Scientist: The target is the 4'-phosphopantetheinyl transferase family protein from Nonomuraea sp. MG754425.
Target sequence: GPPLHTSTSHSADRVTVALTTDGPIGIDVEAVPDEPVDGMARCALTARERALLEKIPPEERYEAFAKLWVRKEAALKATGLGLRISPLKVEVSGPDEPPALLGWPLDIPPENVRFQPLSPGPGYVATVATITDRPIEAVEFHVPAVGSHFADASLTTAA
Starting minibinder: SVVVVIFMTDLRELAERHFRRRSLEELRAVLDARDESSGPYGELLAAAKRVGREALDELRRRRQ
Structures and outcomes here are all computed: each effect is an interface score from a structure prediction model, and no experiment has confirmed any of them.

Scientist: The first substitution is R63Y, near the end of the binder's helix 3. What happens to the starting design?

Colleague: Predicted affinity falls. Arg63 only grazes the target's Pro2 and Thr21, so there is little to lose, yet with Tyr63 the model no longer settles on a confident placement. Tyrosine's bulky aromatic ring may be hard to fit here, though the contacts don't prove it. The starting design stays the parent.

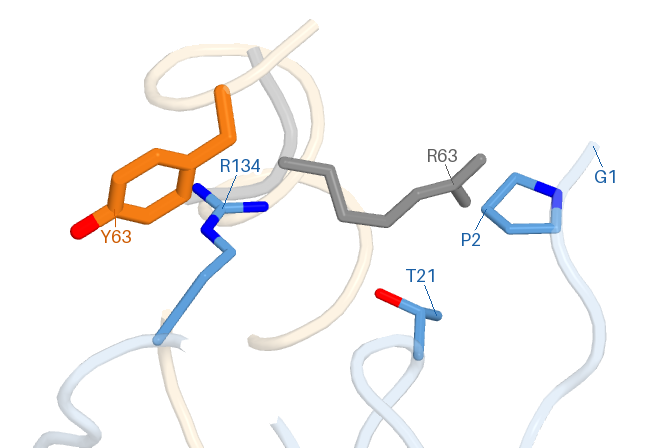
Close-up of R63Y, with the old side chain in gray, the new one in orange and the target's Gly1, Pro2, Thr21 and Arg134 in blue. In every panel, a dashed line is a polar contact in that particular model; the text counts only contacts that most of the models share.

Scientist: Staying at that position, the next design is L14I/R63L. Residue 14 is in helix 1. How does the pair do?

Colleague: The modelled interface improves by a large margin. Position 14 has no steady target contact before or after, and Leu63 merely brushes Thr21. The visible gains lie elsewhere: the binder's Glu16 hydrogen-bonds to Thr8, Arg20 rests against Thr8, and Arg22 pairs backbone to backbone with Leu4. Leucine is uncharged and greasy, which may suit the spot beside Pro2 and Thr21 better than arginine. Losing the charge can't be the whole story, since tyrosine is uncharged too, and the two substitutions aren't separated. Both carry forward into the new parent.

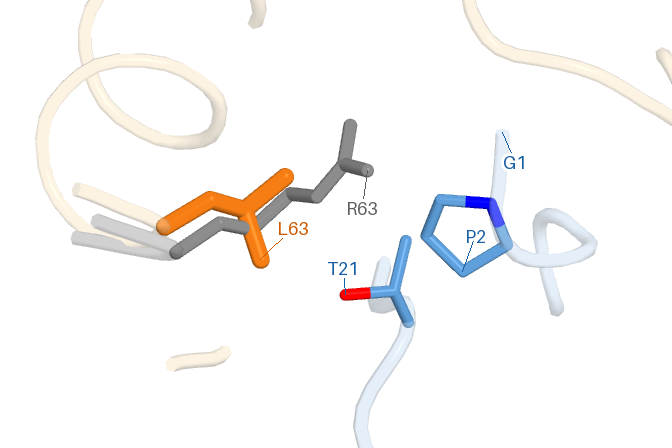
Close-up of R63L, with the target's Gly1, Pro2 and Thr21 drawn.

Scientist: Now F19D, at the end of helix 1. What does an acidic residue do there?

Colleague: It causes a large drop in predicted affinity. In the parent, Phe19 lies against the target's Val17. With Asp19, no reliable placement emerges. A likely reason is that a small, charged side chain can't replace an aromatic one against a greasy valine. The parent is unchanged.

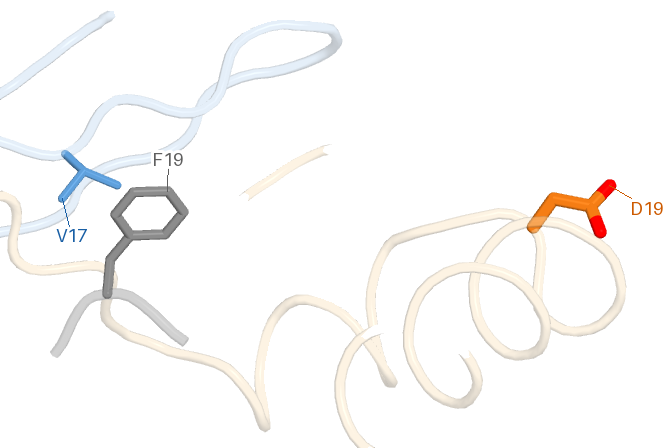
Close-up of F19D, with the variant laid onto the earlier design's pose and the target's Val17 drawn.

Scientist: What about G52A in helix 3, which adds just one methyl group?

Colleague: The modelled interface deteriorates badly, small as the change is. Gly52 makes no steady contact with the target, and the model can't place the alanine version with confidence. The contacts don't explain the result. The parent keeps Gly52.

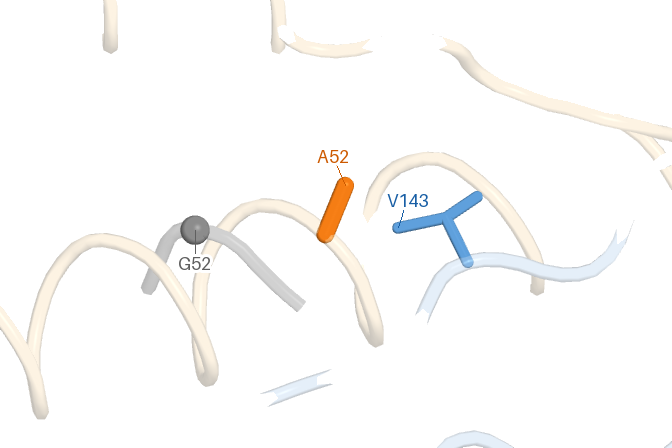
Close-up of G52A, with the variant laid onto the earlier design's pose and the target's Val143 drawn.

Scientist: The next design is R12V/F19D, both in helix 1. Does a greasy residue at 12 change the picture for Asp19?

Colleague: No, predicted affinity again falls a long way. Arg12 hydrogen-bonds to the target's His10 and lies against it, while Phe19 covers Val17. Neither replacement has a dependable position. F19D alone already brings a large loss, so this pair says little about R12V. The parent stands.

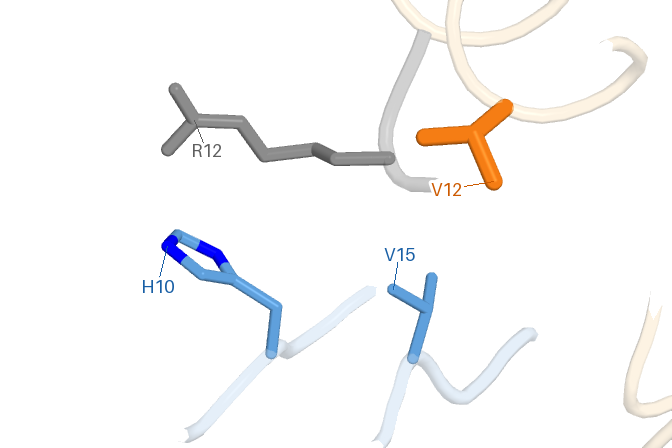
Close-up of R12V, with the variant laid onto the earlier design's pose and the target's His10 and Val15 drawn.

Scientist: And F19D/R21S, where residue 21 is in the loop after helix 1?

Colleague: Another large fall in predicted affinity. Arg21 only skims Leu4 and Thr6, whereas Phe19 has its real contact with Val17. The pose is once more uncertain. The loss is in line with F19D alone, so the effect of R21S stays hidden. Neither substitution is kept.

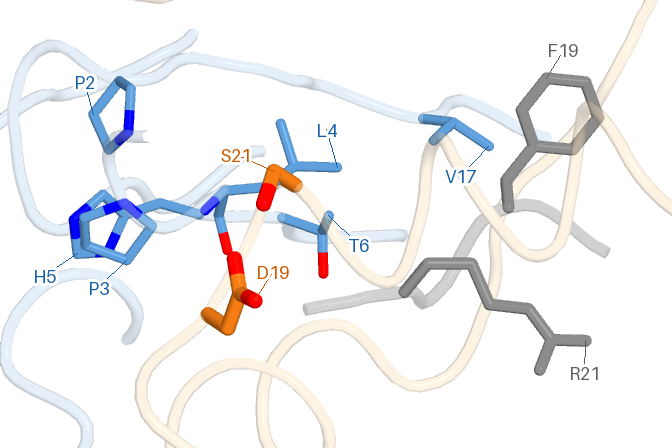
Close-up of F19D/R21S, with the variant laid onto the earlier design's pose and the target's Pro2, Pro3, Leu4, His5, Thr6 and Val17 drawn.

Scientist: Moving one residue back, H18I replaces a polar ring with a branched, greasy side chain. What does it do?

Colleague: The modelled interface improves. Position 18 has no steady target contact with either residue, so the benefit isn't direct. Next door, Phe19 now reaches Leu19 of the target as well as Val17, while Arg20 lets go of Thr8. Those shifts don't fully account for the gain. H18I joins L14I and R63L in the parent.

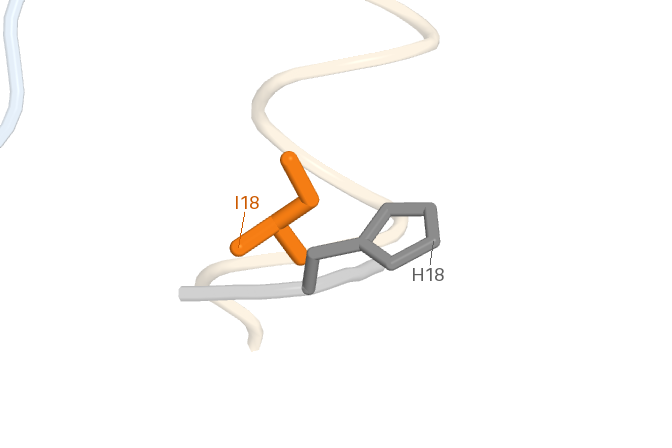
Close-up of H18I, with no target residue close enough to be drawn.

Scientist: Next is A15S/E54Q, one substitution in helix 1 and one in helix 3. Both are modest in size. Are they tolerated?

Colleague: Not as a pair: predicted affinity drops sharply. Yet the local contacts look much the same. Residue 15 still lightly touches Val15 and Val17, and residue 54 still lies against Phe141. Elsewhere, Phe7 gains Ala126, but Leu59 loses its contact with Leu19. These changes don't explain so large a loss, nor show which substitution causes it. The parent is unaltered.

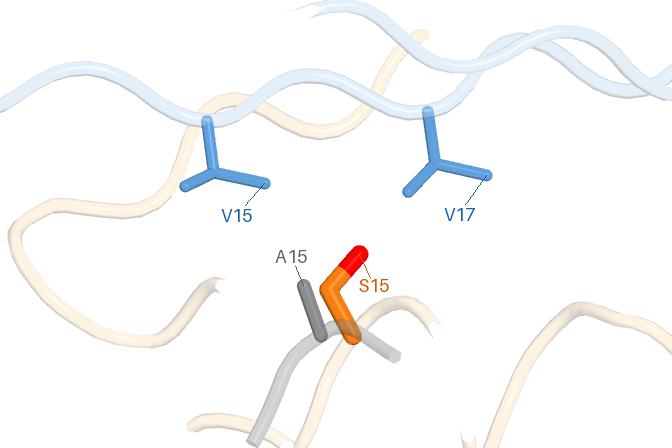
Close-up of A15S, with the target's Val15 and Val17 drawn.

Scientist: Then S1G/R21S, at the start of strand 1 and in the loop after helix 1. This time R21S comes without F19D. What happens?

Colleague: Predicted affinity rises. Ser1 gives up its hydrogen bond to Asp22 and its contact with Ile136, but Gly1 pairs through its backbone with Pro135 as well as Glu137. Ser21 lightly touches Leu4 and Thr6, where the parent's Arg21 has no steady contact. Nearby, Ile18 now covers Val17 and Leu19, taking over from Phe19, and Phe7 meets Ala126. One possible reason is that glycine, with no side chain, lets the strand's end sit closer, but the credit can't be divided. Both substitutions enter the parent.

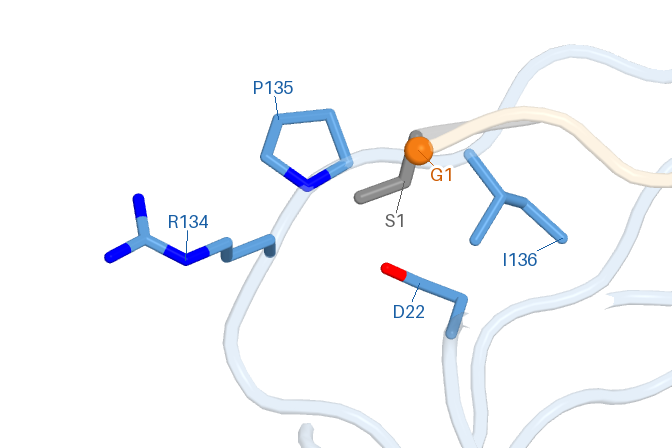
Close-up of S1G, with the target's Asp22, Arg134, Pro135 and Ile136 drawn.

Scientist: On that parent, V5I/S21P adds a little bulk in the middle of strand 1 and puts a proline in the loop. Better or worse?

Colleague: Worse, by the model's reckoning. Oddly, Ile5 touches more of the target than Val5 does: besides Ile27 and Leu118, it reaches Ala18, Val128 and Glu140, and its backbone pairing with Val139 and Phe141 survives. Pro21 still grazes Leu4 and Thr6. The losses are at other positions: Ile18 leaves Val17 and Leu19, and Phe7 leaves Ala126. Extra bulk at 5 may disturb the neighbors, but proline could equally be at fault. The parent keeps Val5 and Ser21.

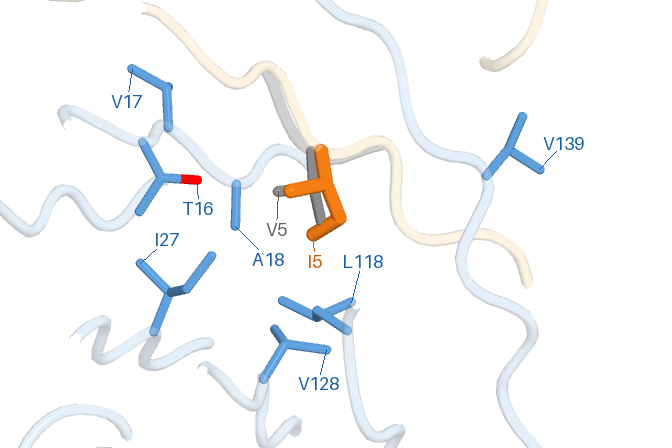
Close-up of V5I, with the target's Thr16, Val17, Ala18, Ile27, Leu118, Val128 and Val139 drawn.

Scientist: R22F/A47F brings in two phenylalanines, one in the loop after helix 1 and one in helix 3. Do they find greasy partners?

Colleague: They don't, and the modelled interface deteriorates severely. Arg22 pairs backbone to backbone with Leu4 and hydrogen-bonds to Thr6, and Phe22 has no steady contact at all. Ala47 lightly touches Val143, and Phe47 loses even that. The whole binder shifts, and Ile18 comes away from Val17 and Leu19. Phenylalanine's side chain can't hydrogen-bond as arginine's does, which may be part of the cause, though the two changes aren't separated. The parent is retained.

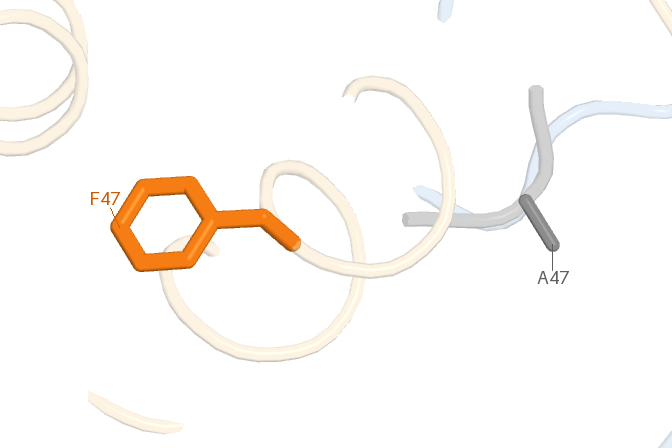
Close-up of A47F, with the old binder laid onto the new pose and no target residue close enough to be drawn.

Scientist: E43Q, early in helix 3, removes a negative charge and keeps the shape. Does it matter?

Colleague: Hardly: predicted affinity is about level. Glu43 lies against the target's Val146, and Gln43 has no steady contact, so this touch seems to be worth little. With no gain, Glu43 stays in the parent.

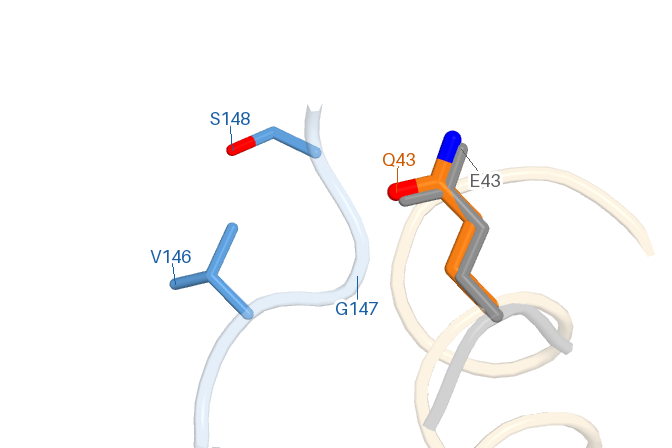
Close-up of E43Q, with the target's Val146, Gly147 and Ser148 drawn.

Scientist: What of L44V/E58Y, both in helix 3?

Colleague: The modelled interface holds steady. Val44, being shorter, keeps Val146 but loses Ala145. Tyr58 keeps Phe141 and adds Val139, as a larger aromatic side chain plausibly could. The small loss and small gain may cancel, but the pair can't show that. Neither is adopted.

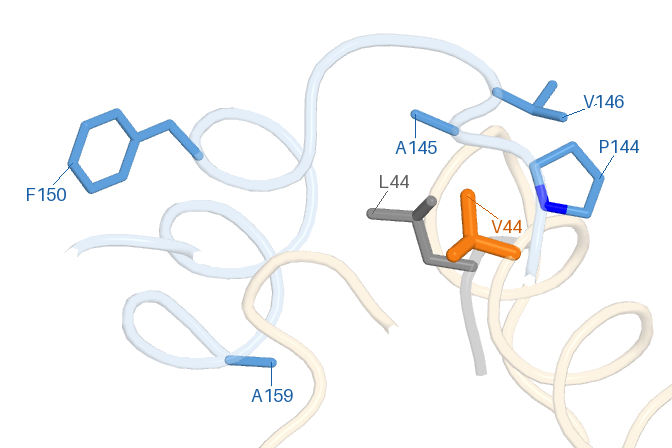
Close-up of L44V, with the target's Pro144, Ala145, Val146, Phe150 and Ala159 drawn.

Scientist: V5L/S21Y returns to two earlier positions with different residues. How does it fare?

Colleague: Predicted affinity falls. Val5 pairs through its backbone with Val139 and Phe141 and covers Ile27 and Leu118. In the new model the binder shifts, and Leu5 pairs with Val17 instead. Gly1 also loses its pairing with Pro135 and Glu137, and Tyr21 has no steady contact. Leucine's different shape may not suit valine's place in the strand, but S21Y could contribute as well. The parent remains.

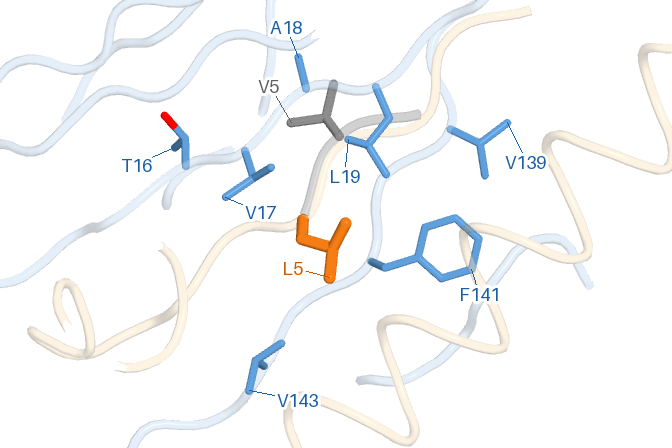
Close-up of V5L, with the target's Thr16, Val17, Ala18, Leu19, Val139, Phe141 and Val143 drawn.

Scientist: Next, R12W/L27A: a large aromatic in helix 1 and a trimmed side chain in helix 2. Which way does it go?

Colleague: Neither way; predicted affinity is essentially unchanged. Arg12 loses its hydrogen bond to His10, but Trp12 lies against Val15, a reasonable partner for a greasy ring. Ala27 only brushes Leu4, which Leu27 covers properly, and Leu24 of the binder moves in on Leu4 instead. The contacts are traded rather than simply lost. The parent keeps Arg12 and Leu27.

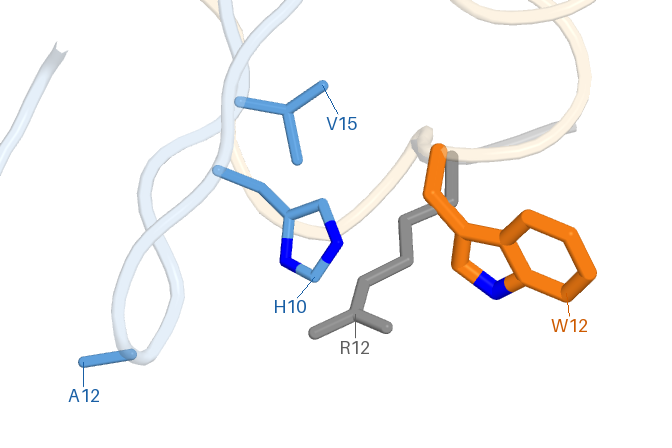
Close-up of R12W, with the target's His10, Ala12 and Val15 drawn.

Scientist: M8A/T9S trims two neighbors at the end of strand 1. Can the strand afford it?

Colleague: Apparently not, as the modelled interface deteriorates. Ala8 still pairs with Val15 through its backbone and still touches Val143. Thr9 rests on Asp13, while Ser9 hydrogen-bonds to Arg14 instead. Farther off, Leu44 loses Ala145. Alanine offers less greasy surface than methionine, which may weaken the fit, but either substitution could be responsible. Both are dropped.

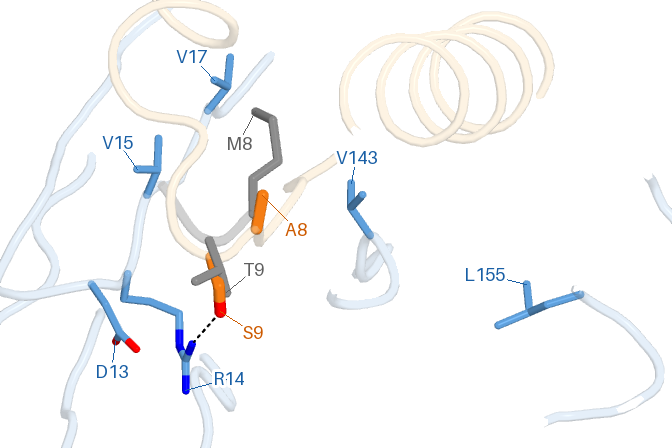
Close-up of M8A/T9S, with the target's Asp13, Arg14, Val15, Val17, Val143 and Leu155 drawn.

Scientist: L59Q/L63V changes two leucines on helix 3. What does the model say?

Colleague: A steep fall in predicted affinity. Leu59 covers the target's Leu19, and Leu63 covers Pro2 and Thr21; Gln59 and Val63 hold none of these. The damage spreads along the helix, as Val51 loses Phe141 and Ala48 loses Val143. Polar glutamine is a poor match for Leu19, which probably contributes, though the share of each change is unknown. The parent keeps both leucines.

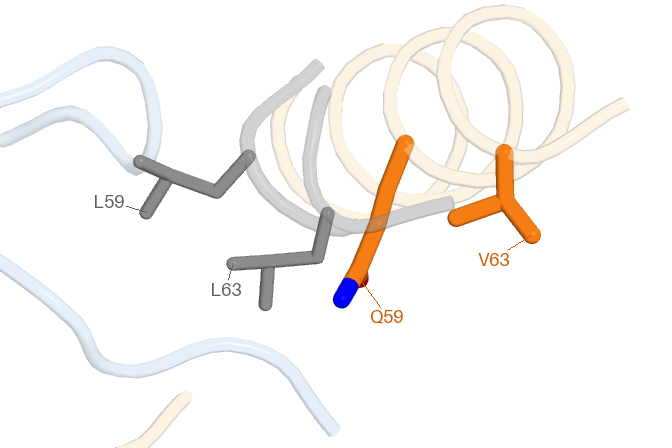
Close-up of L59Q/L63V, with the old binder laid onto the new pose and no target residue close enough to be drawn.

Scientist: And E54D, which shortens an acidic side chain in helix 3?

Colleague: Predicted affinity barely moves. Asp54 still lies against Phe141, as Glu54 does, and the charge is the same. The parent stays as it is.

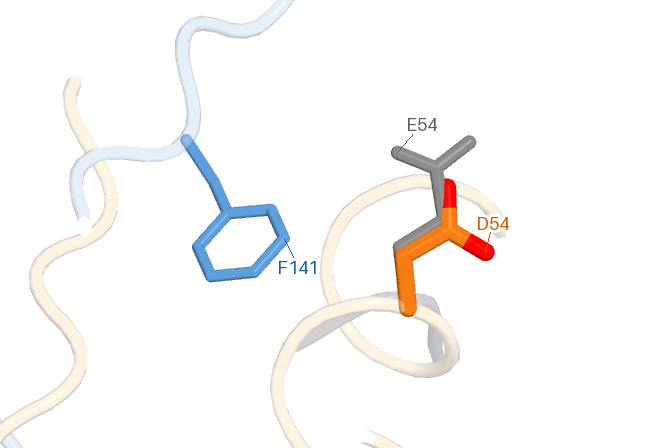
Close-up of E54D, with the target's Phe141 drawn.

Scientist: Which design finishes as the best, then?

Colleague: The one carrying S1G, L14I, H18I, R21S and R63L. Its modelled interface is far better than the starting design's, and its pose is predicted with confidence.
Final design: GVVVVIFMTDLREIAERIFRSRSLEELRAVLDARDESSGPYGELLAAAKRVGREALDELRRRLQ

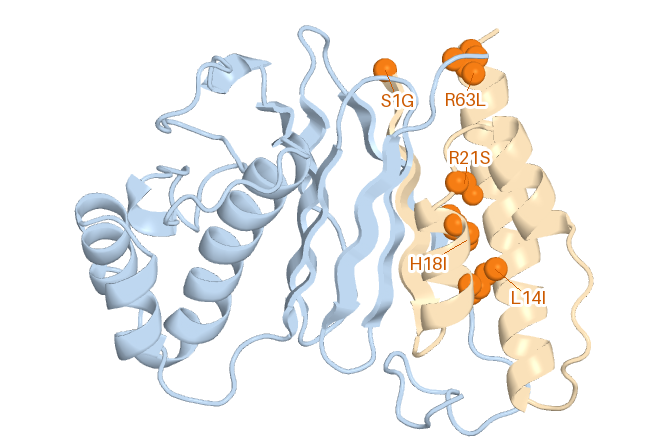
The whole final complex, with the target in pale blue, the binder in pale orange and the side chains that differ from the start shown as orange spheres.

Scientist: So what does this target want from a binder?

Colleague: The predictions favor a greasy strand first. Binder residues 1 to 8 pair through their backbones with two stretches of the target, around Val15 to Leu19 and around Pro135 to Val143. Val5 looks well suited as it is, since both larger replacements came in designs that did worse, though each had a partner at position 21. Met8 and Thr9 are best left alone too, with the same doubt.

Scientist: And the helices?

Colleague: Position 19 gives the clearest lesson: keep the aromatic phenylalanine and avoid aspartate, which brought a large loss alone and in both pairs. Isoleucine is favored at 18. At 63, leucine came with a large gain, tyrosine did worse, and valine sat in a failing pair. Leu59 probably needs to stay greasy to meet Leu19. Arg22, with its hydrogen bond to Thr6, is also worth keeping, and Gly52 should not be changed even to alanine, for reasons the contacts don't show.

Scientist: Where is there freedom?

Colleague: Glutamine at 43 and aspartate at 54 are predicted to be neutral. So are the pairs L44V/E58Y and R12W/L27A, though opposite effects could be hidden inside them. Around Phe141, the binder's Val51, Ala55 and Glu58 all make contact, and Arg62 forms a salt bridge with Glu137. Of these, only Glu58 was varied, so the importance of the others is an expectation from the model, not something these comparisons test.